Student: The target is a dinitrogenase iron-molybdenum cofactor biosynthesis domain-containing protein from a Desulfurococcaceae archaeon.

Target sequence: MSIAVLTCKGSIVTSYDEAEELVVYDMDSRTVKLLLKKPSSIEVLEDLFEDQGYDFWVFITTSISEYMREVIEYMGVKVQIVRSGSLREVLEELFVL

Starting antibody Fv: VH: QVQLQQPGAELVKPGASVKLSCKASGYTLKRLYMHWVKQRPGHGLEWIGEINLYSGKTNYNEKIQKKATLTADKSSSTAFMQLSSLTSEDSAVYYCARGGGLSIFLVWGAGTTVTVSS VL: DILLTQSPAILSVSPGERVSFSCRASQSVSDFLHWYQQRTNGSPRLLIKYASTLESGIPSRFSGSGSGTDFTLSINSVESEDIANYYCQQTFSAPLTFGSGTKLEIK

Tutor: Nothing here is measured in an assay; all structures and effects on binding are a model's predictions.

Student: Numbering each chain sequentially, the first round is light S93N. What does it do?

Tutor: Light S93, in CDR-L3, hydrogen-bonds to the backbone of target V32. With asparagine the design ranks about the same, so the starting design remains the current lead. N93 makes the same bond, which either small polar side chain can apparently supply.

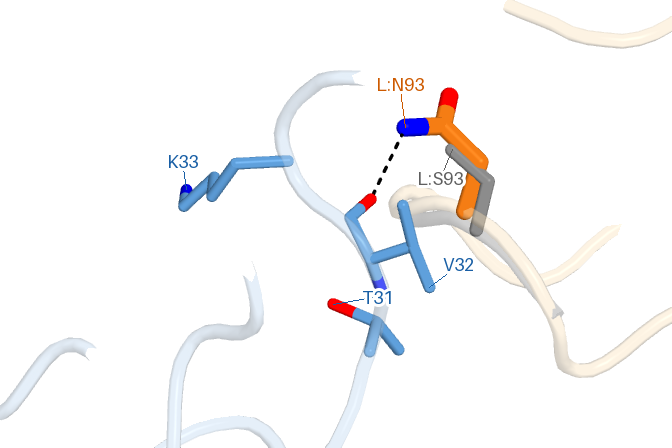
Light S93N beside target T31, V32 and K33, with the old side chain gray, the new one orange and the target blue. Throughout, dashed lines are the polar contacts of just the one model drawn; the discussion ignores those that don't recur across predictions.

Student: What about the same substitution in CDR-H3, heavy S103N?

Tutor: Heavy S103 hydrogen-bonds to target R30. The variant ranks far higher and becomes the current lead. N103 keeps that bond and also reaches the backbone of target S29 and R30. Its longer amide can both donate and accept hydrogen bonds, which probably lets it fasten this stretch more firmly than a hydroxyl does.

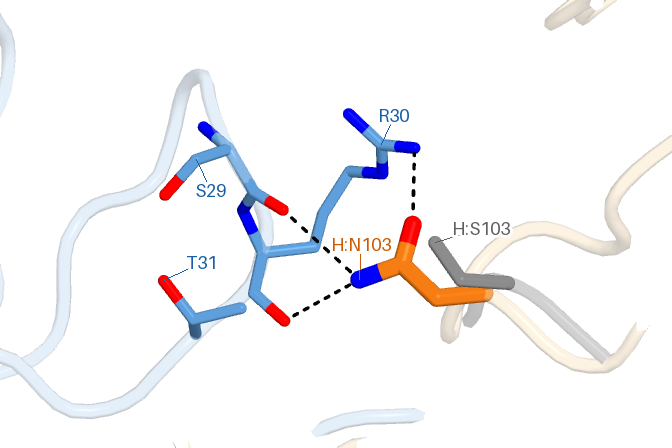
Heavy S103N with target S29, R30 and T31.

Student: Next come heavy K30F, E50Q and L102Y together. What do the old residues touch?

Tutor: Heavy K30 has no lasting contact, E50 in CDR-H2 forms a salt bridge with target R30, and L102 in CDR-H3 lies against target R30, E92 and F95. This combination ranks far lower. The model cannot place the antibody reliably, so there are no new contacts to read. Losing the charge that pairs with R30 could hurt, as could a bulky tyrosine, but neither is tested alone.

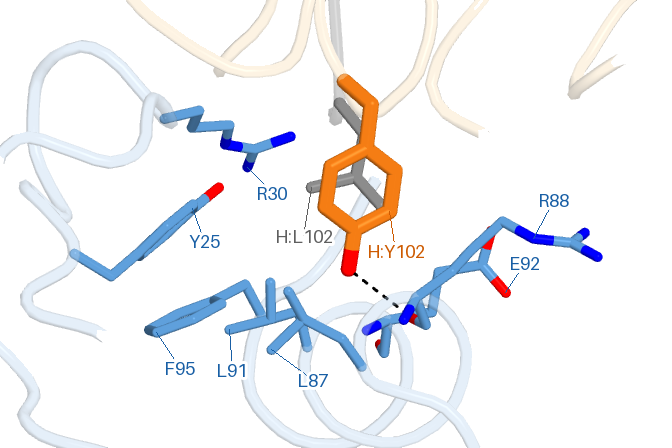
Heavy L102Y amid target Y25, R30, L87, R88, L91, E92 and F95.

Student: How do heavy K57S, heavy G101S and light S30D fare?

Tutor: Heavy K57 rests against target D28, the backbone of heavy G101 hydrogen-bonds to target R30, and light S30 in CDR-L1 hydrogen-bonds to target S11. The design ranks higher, and all three substitutions enter the current lead. Neither new serine holds a steady contact here, while light D30 keeps the bond to S11 and also presses against it. A carboxylate is a good partner for a hydroxyl, though the credit belongs to the set.

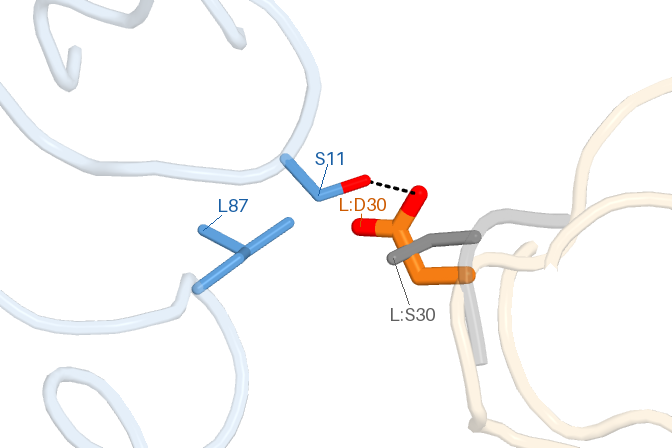
Light S30D near target S11 and L87.

Student: And heavy K30T with heavy F105L?

Tutor: Neither K30 in CDR-H1 nor F105 in CDR-H3 consistently touches the target. The pair ranks higher and is carried forward. T30 and L105 make no steady contact either, so the interface does not explain the gain. An effect on how the loops sit is one possibility.

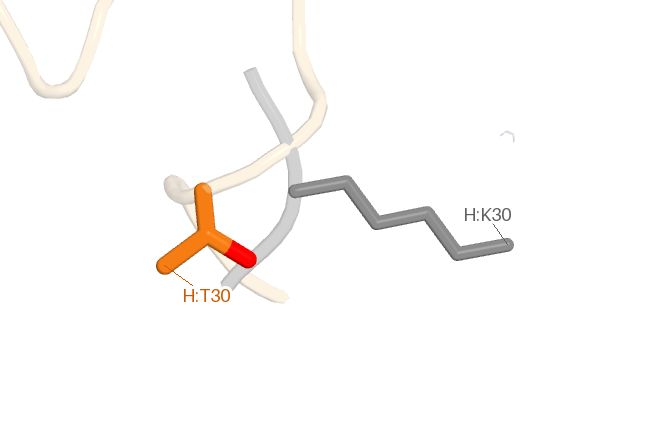
Heavy K30T, with no target residue close enough to draw.

Student: What happens with heavy T30K, M34I and I104P?

Tutor: T30 and M34 in CDR-H1 and I104 in CDR-H3 all lack stable target contacts. The result ranks far lower, and no dependable binding arrangement emerges. Proline could constrain the loop beside heavy N103, and the lysine undoes part of the previous round, but this round cannot separate the causes.

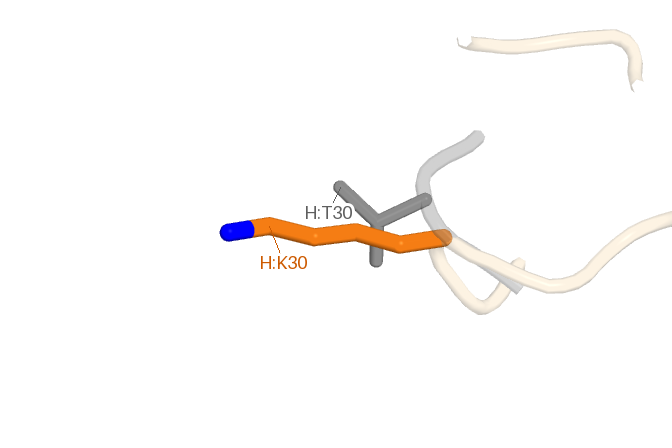
Heavy T30K, laid onto the earlier design's pose, with no target residue near enough to draw.

Student: Then there is heavy S101D with light S93V.

Tutor: In the current lead, heavy S101 does show a backbone hydrogen bond to target R30, while light S93 only grazes target T31 and V32. The ranking is essentially unchanged, and the lead stays. D101 keeps the bond, as suits a main-chain interaction, and V93 is just as peripheral as the serine. Elsewhere, light F92 gains contact with target L87 and heavy L102 loses target L91.

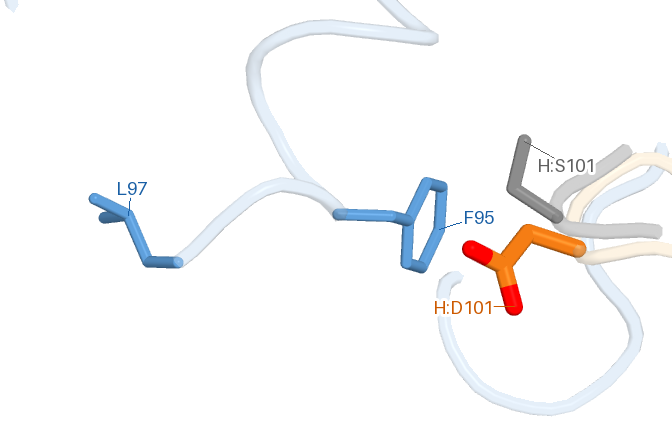
Heavy S101D near target F95 and L97.

Student: What of heavy Y33I, heavy L102M and light A94L?

Tutor: Heavy Y33 lies against target R30, heavy L102 against L91, E92 and F95, and light A94 against T31. Together the substitutions rank far lower. I33 still meets R30, as heavy N103 now also does through packing, and L94 touches S29 as well as T31. M102 reaches target Y25 and L91 but gives up E92 and F95. Perhaps an aromatic face suits the flat end of arginine better, or leucine fits its patch better than flexible methionine; the blame cannot be divided.

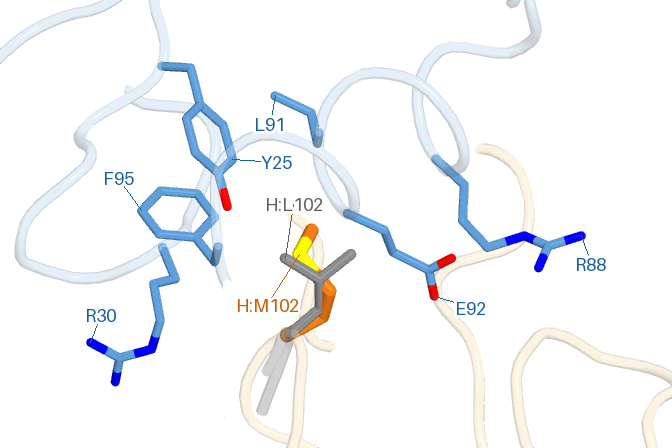
Heavy L102M among target Y25, R30, R88, L91, E92 and F95.

Student: How about heavy M34I, Y54S and G99A?

Tutor: These lie in CDR-H1, CDR-H2 and CDR-H3 respectively, none in regular contact with the target. The variant ranks level with the current lead and is not adopted. The replacements stay out of contact too, which may be why they are tolerated.

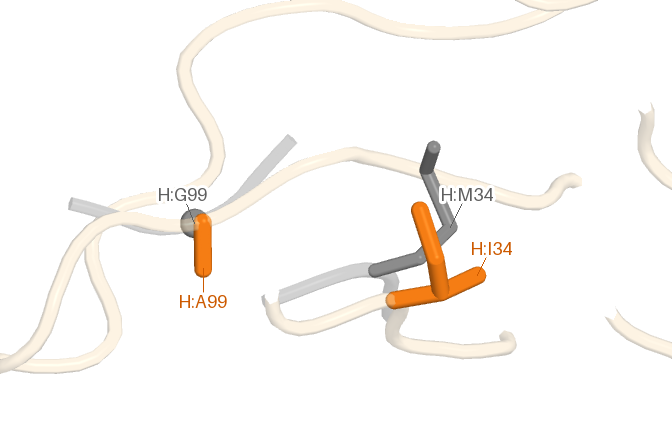
Heavy M34I and G99A, with no target residue within drawing range.

Student: The next round combines heavy S101R, heavy N103V and light S52D.

Tutor: Heavy S101 has its backbone bond to target R30, heavy N103 bonds to R30 and to the backbone of S29 and R30, and light S52 in CDR-L2 has no steady partner. This design ranks far lower. R101 now leans on target F95 without the backbone bond, V103 merely rests against R30, and D52 remains out of contact. Valine's side chain cannot hydrogen-bond, so losing the asparagine's network is a likely cause, consistent with the second round, although the other substitutions may contribute.

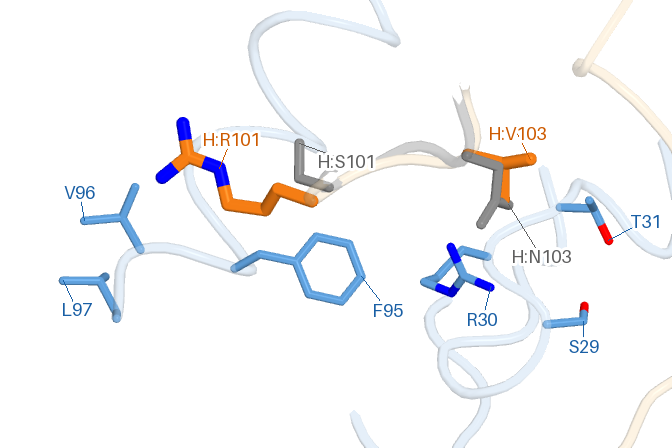
Heavy N103V and S101R with target S29, R30, T31, F95, V96 and L97.

Student: Where do heavy L102F, light D30S and light A94T land?

Tutor: Heavy L102 nestles against target L91, E92 and F95, light D30 bonds to S11, and light A94 touches T31. They rank lower than the current lead. F102 contacts R88, L91, E92 and L97 but loses F95, light S30 only brushes S11 and L87, and T94 stays on T31. Heavy N59 also loses target S29, and light F32 loses L91. The larger ring may nudge the interface out of register, and the lost bond to S11 may add to the cost.

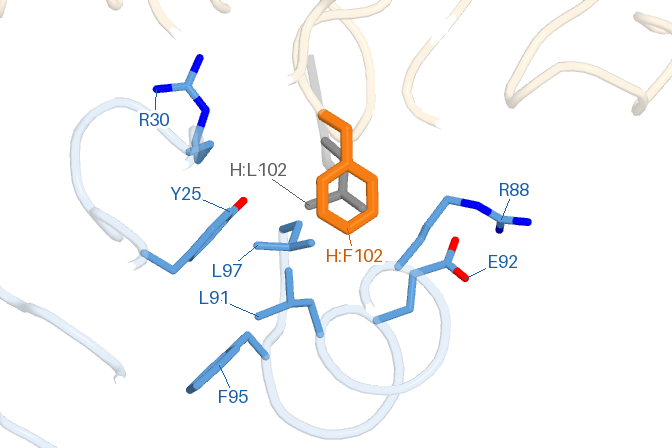
Heavy L102F surrounded by target Y25, R30, R88, L91, E92, F95 and L97.

Student: What does light V29I do alone?

Tutor: V29, in CDR-L1, makes no sustained target contact. The design ranks neither higher nor lower, leaving the lead in place. I29 makes none either, and the loop presumably accommodates a slightly larger hydrophobic residue.

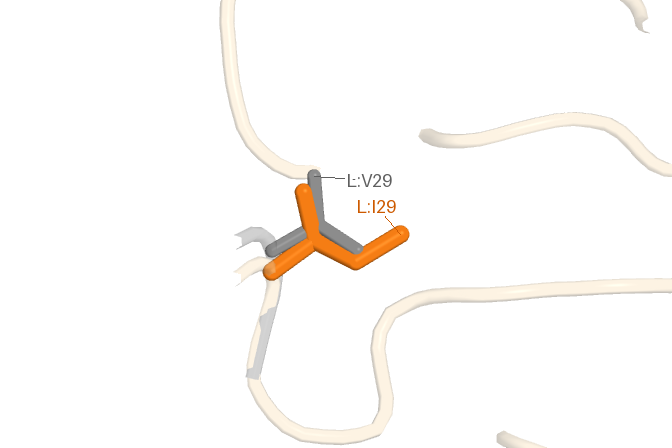
Light V29I, with no target residue close enough to show.

Student: And heavy M34I with I104P, this time keeping heavy T30?

Tutor: Neither old residue engages the target steadily. The pair ranks about even with the current lead and is not kept. The new residues add no contacts. The sixth round differs only by heavy T30K, which implicates lysine in that combination. Earlier leads do carry heavy K30, so its effect seems to depend on context.

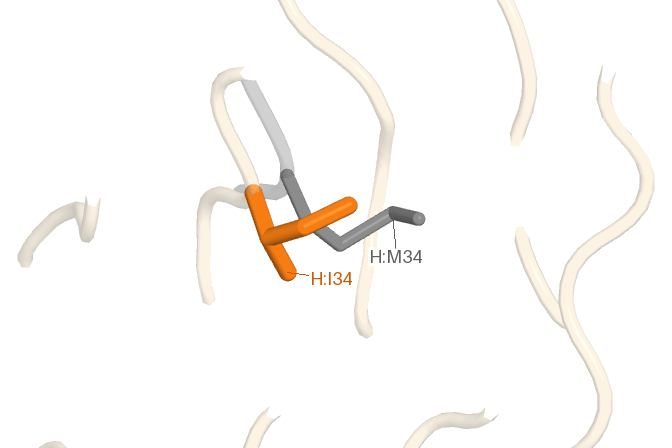
Heavy M34I, with no target residue nearby to draw.

Student: What follows from heavy R31I, light A94Y and light L96Q?

Tutor: Heavy R31 in CDR-H1 lies against target L97, while in CDR-L3, A94 touches target T31 and L96 just skims it. The ranking is far lower. I31 loses L97, whereas Y94 and Q96 relate to T31 much as before. Light F92 loses target L35, and heavy N103 gains packing against R30. The tyrosine may crowd the loop: every enlargement of light A94 so far ranks lower, though always alongside other substitutions.

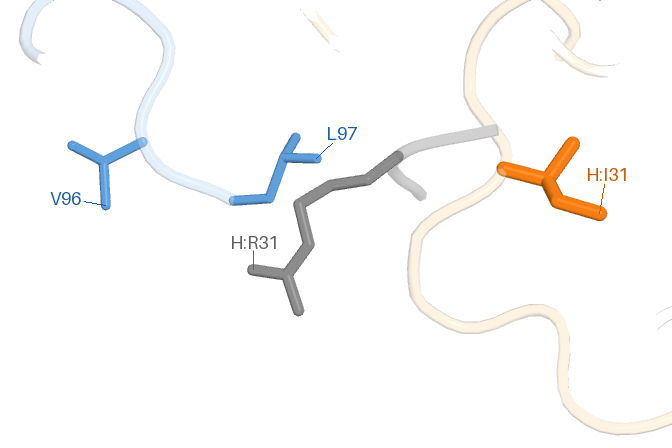
Heavy R31I near target V96 and L97.

Student: What about heavy I104P by itself?

Tutor: I104 follows heavy N103 and has no persistent target contact. Alone, the proline ranks lower. It makes no steady contact either, so any explanation is indirect, such as a restricted CDR-H3 backbone. Since it is neutral alongside heavy M34I, that substitution may offset the cost.

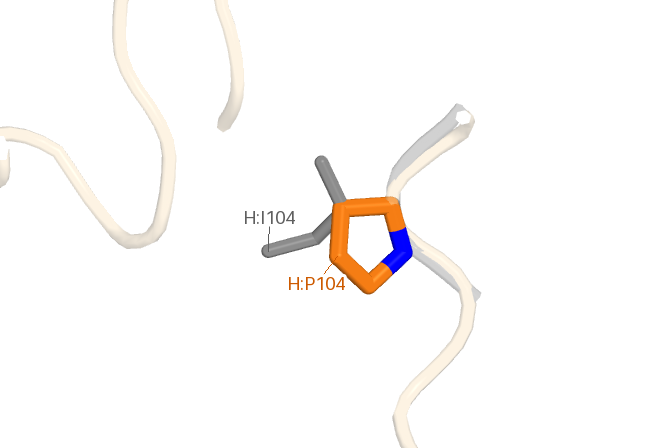
Heavy I104P, with no target residue close enough to be drawn.

Student: Which design comes out best overall?

Tutor: The lead from the fifth round, carrying heavy K30T, K57S, G101S, S103N and F105L with light S30D. It ranks far higher than the start, and its predicted interface is confident.

Final sequence: VH: QVQLQQPGAELVKPGASVKLSCKASGYTLTRLYMHWVKQRPGHGLEWIGEINLYSGSTNYNEKIQKKATLTADKSSSTAFMQLSSLTSEDSAVYYCARGGSLNILLVWGAGTTVTVSS VL: DILLTQSPAILSVSPGERVSFSCRASQSVDDFLHWYQQRTNGSPRLLIKYASTLESGIPSRFSGSGSGTDFTLSINSVESEDIANYYCQQTFSAPLTFGSGTKLEIK

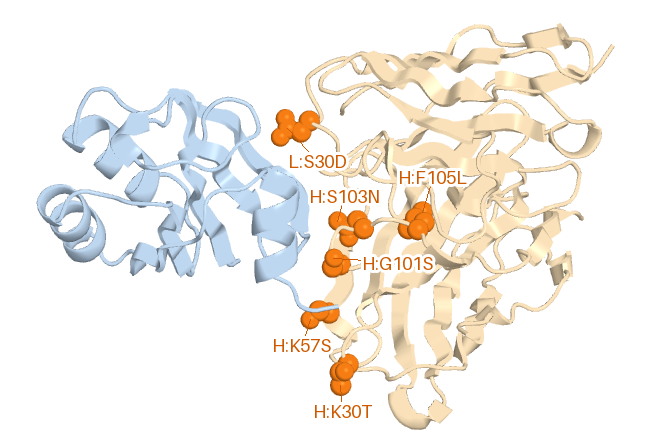
The whole final complex, with the target pale blue, the binder pale orange and side chains that differ from the start as orange spheres.

Student: So what does this target want from a binder?

Tutor: The predictions favor surrounding target R30 with an acidic partner at heavy E50, an aromatic at heavy Y33, a backbone bond from heavy S101 and an amide at heavy N103. That asparagine, which also reaches the backbone of target S29 and R30, is the clearest single gain.

On the target's helix and the loop after it, they favor heavy L102 against L91, E92 and F95, and heavy R31 against L97. Target R88 takes a salt bridge from light D31 and aromatic packing from light F32 and Y50. Light F92 pairs backbones with target V32, light D30 accepts a bond from S11, and a small light A94 suits T31. Light D31, F32, Y50 and F92 are never varied, so their case rests on contacts alone.

Light positions 29 and 93 tolerate the substitutions tried, and heavy T30 with L105 is worth keeping despite their lack of contacts. The predictions disfavor a lone proline at heavy 104. On the weaker evidence of combined substitutions, they also argue against removing R30's polar partners, replacing heavy L102 with methionine or an aromatic, and enlarging light A94.